# A nanobody against the galactanase GanB

The target is arabinogalactan endo-beta-1,4-galactanase (GanB) from Cellvibrio japonicus.

Target sequence: NTGVADNTPFYVGADLSYVNEMESCGATYRDQGKKVDPFQLFADKGADLVRVRLWHNATWTKYSDLKDVSKTLKRAKNAGMKTLLDFHYSDTWTDPEKQFIPKAWAHITDTKELAKALYDYTTDTLASLDQQQLLPNLVQVGNETNIEILQAEDTLVHGIPNWQRNATLLNSGVNAVRDYSKKTGKPIQVVLHIAQPENALWWFKQAKENGVIDYDVIGLSYYPQWSEYSLPQLPDAIAELQNTYHKPVMIVETAYPWTLHNFDQAGNVLGEKAVQPEFPASPRGQLTYLLTLTQLVKSAGGMGVIYWEPAWVSTRCRTLWGKGSHWENASFFDATRKNNALPAFLFFKADYQASAQAE

Starting nanobody: EVQLVESGGGLVQPGGSLTLSCAASGFTVDHNRLAWYRQAPGKKRELVAGIYSGGKTYYMDSVKGRFTISRDNAKNSVYLQMNSLRAEDTAVYYCARETYSRYGYDTFQHWGQGTLVTVSS

The site combines aromatic target residues (Trp93, Trp202, Trp226, Trp308, Trp321) with acidic ones (Asp95, Glu97, Glu144, Glu228, Glu253). All three of the binder's CDR loops touch it. Numbering runs sequentially along each chain rather than following an antibody scheme, and residues belong to the binder unless marked as the target's.

Every structure and binding outcome here is computed, and none is measured. Each design modifies the best one so far, called the reference.

## CDR1 and its neighbouring loops

Incorporating His31→Ser/Gly54→Arg is predicted to reduce affinity sharply. In the reference, His31 rests against target Trp202, and the Gly54 backbone hydrogen-bonds to target Glu228. The variant cannot be placed reliably, so either swap could be responsible.

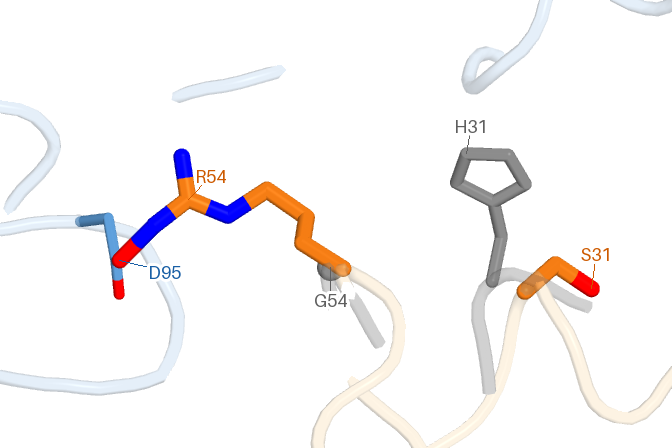
Gly54→Arg/His31→Ser near target Asp95, with the old binder laid onto the new pose, old side chains gray, new ones orange and target residues blue. Throughout, dashed lines are the polar contacts of just the one model drawn; the description keeps to bonds found in a majority of the models.

For Asn32→Gln/Tyr105→Trp/Phe108→Tyr, the predicted binding outlook is probably negative. Gln32 and Tyr108 both reach target His158, but the pose shifts. Trp105 lies against target Gly267, Asn268, Val269 and His326, giving up tyrosine's hydrogen bond to target Asp95 and its contact with target Lys98 and Trp321. That loss may outweigh the gains.

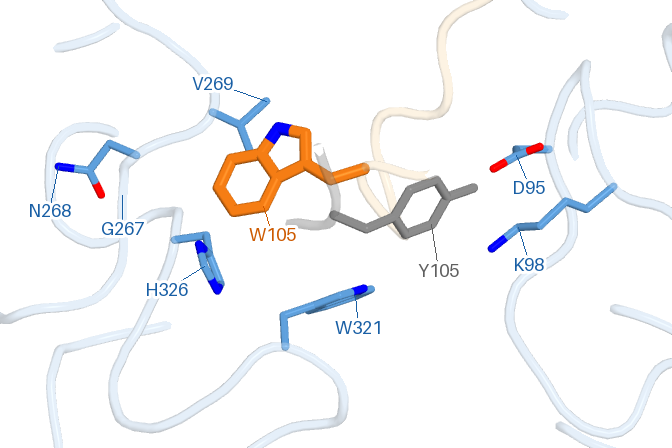
Tyr105→Trp among target Asp95, Lys98, Val269, Trp321 and His326.

Following His31→Ser alone, the modelled complex shows greatly impaired binding, with no dependable pose. This swap is therefore damaging even without Arg54, plausibly because serine is too small to cover the ring of target Trp202.

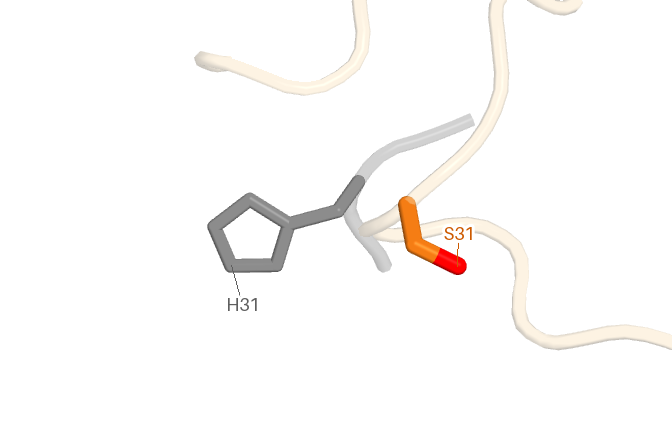
His31→Ser, with the old binder laid onto the new pose.

The Arg33→Trp variant's predicted engagement with the target intensifies. Arginine only grazes target Gln225 and Trp226, whereas the new indole settles against that tryptophan, suggesting a useful aromatic contact. Nearby, Tyr100 loses its hydrogen bond to target Glu144 but meets target Gln196 and Asn199, and Ser101 bonds to target Asp95. This design becomes the reference.

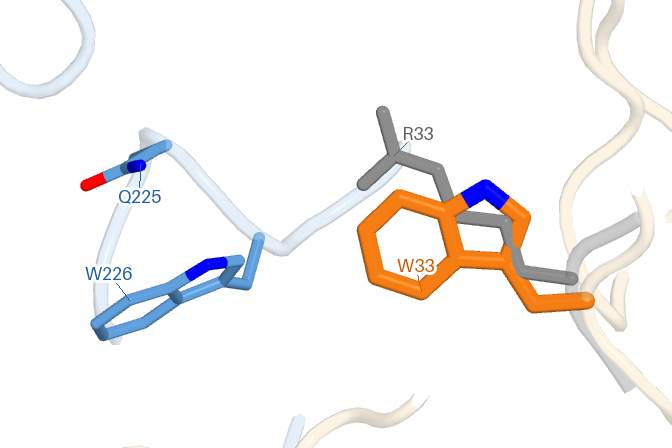
Arg33→Trp beside target Gln225 and Trp226.

With Asn32→Gln/Trp33→Arg in place, the binder is predicted to underperform the reference. Gln32 merely brushes target Gly159, apparently too little to repay the lost aromatic contact with target Trp226.

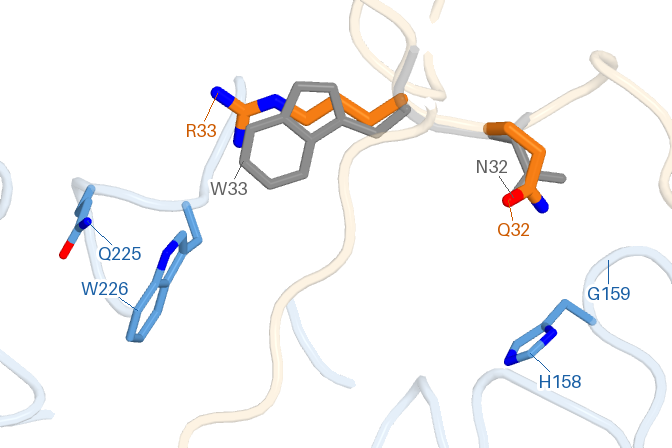
Trp33→Arg/Asn32→Gln with target His158, Gly159, Gln225 and Trp226.

## Around target Trp202, Asn199 and Glu228

The His31→Leu/Gly54→Arg/Lys56→His/Gly104→Leu variant is computed to be a far weaker binder than the reference. No trustworthy pose emerges. The swaps alter the partners of target Trp202 and Glu228 and put bulk where two glycines allowed flexibility, but their effects cannot be separated.

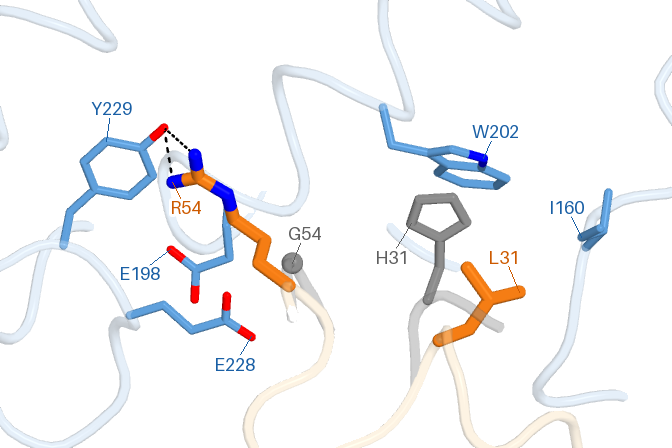
Gly54→Arg/His31→Leu with target Ile160, Glu198, Trp202, Glu228 and Tyr229.

Incorporating His31→Arg/Trp33→Arg/Thr99→Val is expected to leave affinity about the same, so the reference stays. Arg31 still covers target Trp202 and Val99 still touches target Glu97, though each position loses a hydrogen bond. The pose shifts, and Tyr103 gains bonds to target Thr94 and Asn143, perhaps offsetting the removal of Trp33.

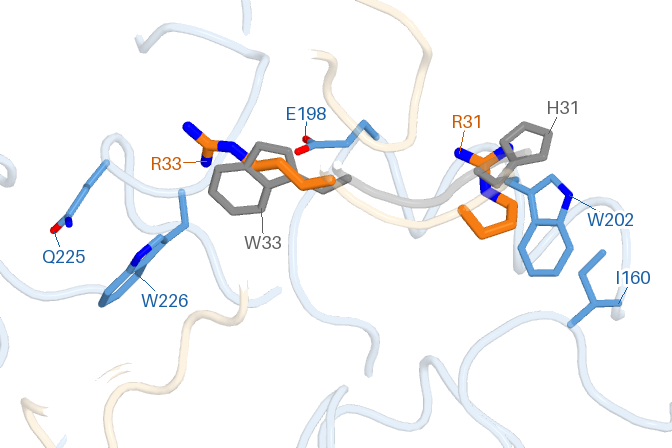
His31→Arg/Trp33→Arg with target Trp202, Gln225 and Trp226.

For His31→Arg/Trp33→Arg/Ser53→Thr/Phe108→Tyr, the predicted outlook is slightly positive. Arg31 keeps contact with target Trp202, Thr53 preserves the hydrogen bond to target Asn199, and Tyr108 skims target Glu97. Close contact between position 33 and target Trp226 is lost, but new hydrogen bonds may compensate: Asn32 to the backbone of target His158, and the Tyr100 backbone to target Glu97. All four swaps enter the reference.

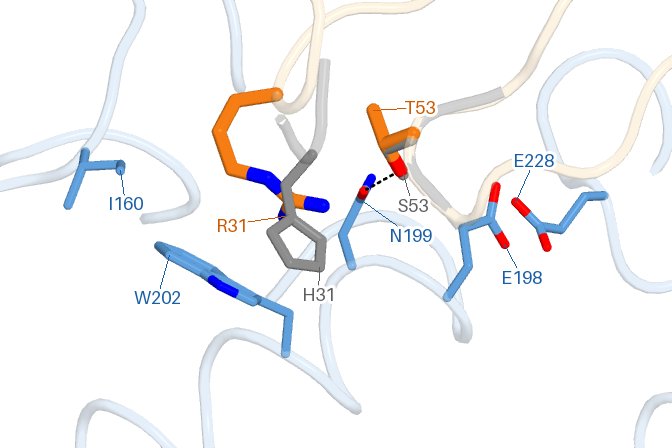
Ser53→Thr/His31→Arg with target Glu198, Asn199, Trp202 and Glu228.

Following Asn32→Met/Thr53→Ser, the modelled complex shows impaired binding. Ser53 still bonds to target Asn199. Methionine leans on target His158 but lacks an amide to hydrogen-bond with its backbone, and the salt bridge from Arg97 to target Glu97 disappears. These polar losses may explain the decline.

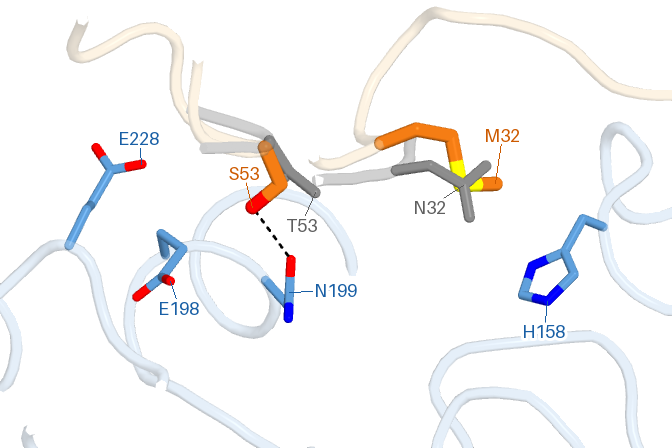
Thr53→Ser/Asn32→Met with target His158, Glu198, Asn199 and Glu228.

The Arg31→Tyr/Tyr52→Trp/Gly54→His/Lys56→Arg variant's predicted engagement fades steeply. In the reference, Tyr52, Gly54 and Lys56 all gather around target Glu228. Enlarging all three may crowd that patch, though without a credible pose this remains a guess.

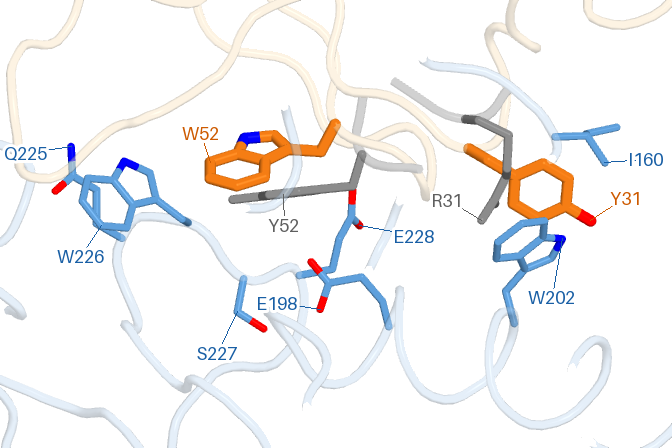
Tyr52→Trp/Arg31→Tyr with target Trp202, Trp226, Ser227 and Glu228.

## Around target Glu97 and His158

With Thr28→His/Tyr52→Asn/Thr99→Lys/Tyr100→Arg in place, the binder is predicted to fall far short of the reference, and its placement is uncertain. Positive charge might seem suited to an acidic site, but these swaps also remove two rings: Tyr100 against target Pro96 and Trp226, and Tyr52 against target Ser227 and Glu228. Charge apparently does not substitute for fit.

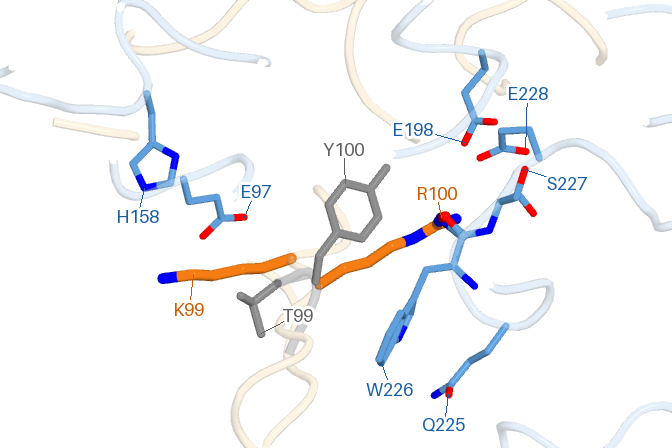
Tyr100→Arg/Thr99→Lys with target Glu97, Glu198, Trp226 and Glu228.

The Asn32→Gln/Leu34→Met variant is computed to be a weaker binder than the reference. Here the longer amide loses the bond to the backbone of target His158, while Gly54 and Tyr100 lose their backbone bonds to the target. Neither residue at position 34 makes lasting target contact, so any effect there is probably indirect.

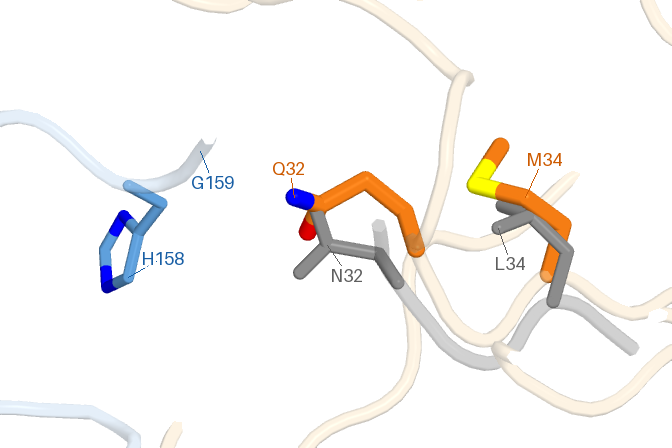
Asn32→Gln/Leu34→Met with target His158 and Gly159.

Incorporating Thr53→Ser/Ser101→Thr is predicted to reduce affinity greatly. Thr101 hydrogen-bonds to target Asp95 and touches target Glu97, yet bonds vanish between position 53 and target Asn199, and between Asn32 and target His158. Serine holds the former bond in other designs, so the added methyl at 101 may be displacing neighbouring loops.

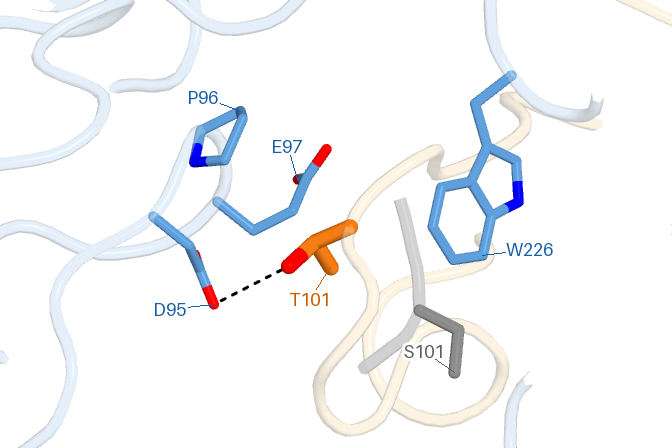
Ser101→Thr among target Asp95, Pro96, Glu97 and Trp226.

## The target's tryptophan surfaces

For Arg31→His/Asn32→Gln/Arg33→Trp/Thr53→Ser, the predicted outlook is positive. His31 and Ser53 keep hold of target Trp202 and Asn199, respectively, and this time Gln32 bonds to the backbone of target His158. Trp33 again meets target Trp226, while Tyr100 gains contact with target Asn199 and a hydrogen bond to target Glu198. The earlier single swap suggests that Trp33 contributes, though its share here is unknown. This design becomes the reference.

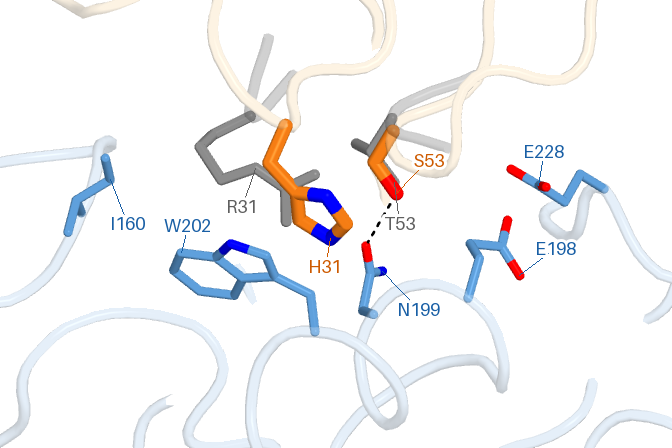
Arg31→His/Thr53→Ser with target Glu198, Asn199, Trp202 and Glu228.

Following Trp33→Tyr/Thr99→Val/Tyr103→Trp, the modelled complex shows severely impaired binding. Tyr33 trades target Trp226 for hydrogen bonds to target Glu198 and Asn199. Val99 lacks the hydroxyl that bonded to target Glu97, and Trp103 leaves target Trp93 while reaching target Val269 and Trp312. Tyr100 also loses target Pro96 and Gln196, so the new contacts seem a poor exchange, although no single swap can be blamed.

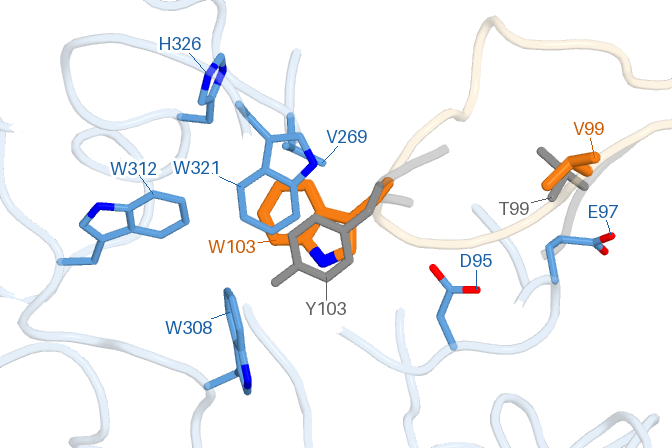
Tyr103→Trp/Thr99→Val with target Glu97, Val269, Trp308, Trp312 and Trp321.

## The whole interface

The best design carries Asn32→Gln/Arg33→Trp/Phe108→Tyr relative to the start. It is predicted to bind far better, with moderate confidence in its modelled interface.

Final sequence: EVQLVESGGGLVQPGGSLTLSCAASGFTVDHQWLAWYRQAPGKKRELVAGIYSGGKTYYMDSVKGRFTISRDNAKNSVYLQMNSLRAEDTAVYYCARETYSRYGYDTYQHWGQGTLVTVSS

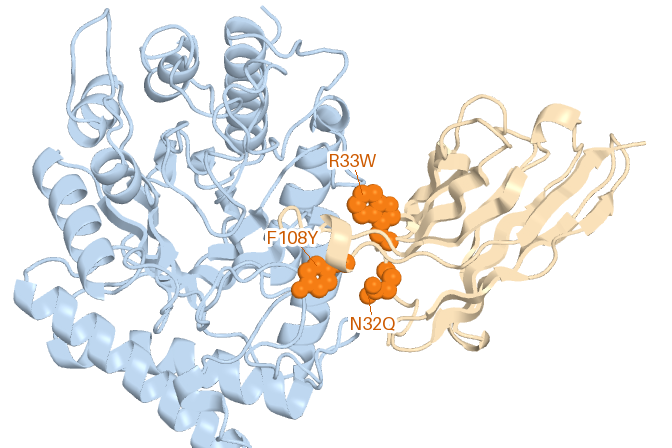
The final complex, with the target pale blue, the binder pale orange and the changed side chains Gln32, Trp33 and Tyr108 as orange spheres.

The predictions favor broad, flat side chains against the target's tryptophans. The clearest evidence is for Trp33 against target Trp226 and His31 against target Trp202, where arginine also appears tolerated. In CDR3, the favored design keeps the rings of Tyr100 and Tyr103, along with salt bridges from Arg97 to target Glu97 and from Arg102 to target Glu144 and Glu253. Neither arginine is tested by a swap.

Small hydroxyl side chains at 53, 99 and 101 supply hydrogen bonds. An amide at 32 can bond to the backbone of target His158, depending on its neighbours, and Tyr108 lies against target Glu97 and Lys98, but neither Gln32 nor Tyr108 is shown to help alone.

The predictions disfavor serine at 31. Less certainly, since the evidence comes from combined swaps, they also disfavor adding bulk to CDR2 around target Glu228, trading interface rings for charge, and enlarging positions 101, 103 or 105.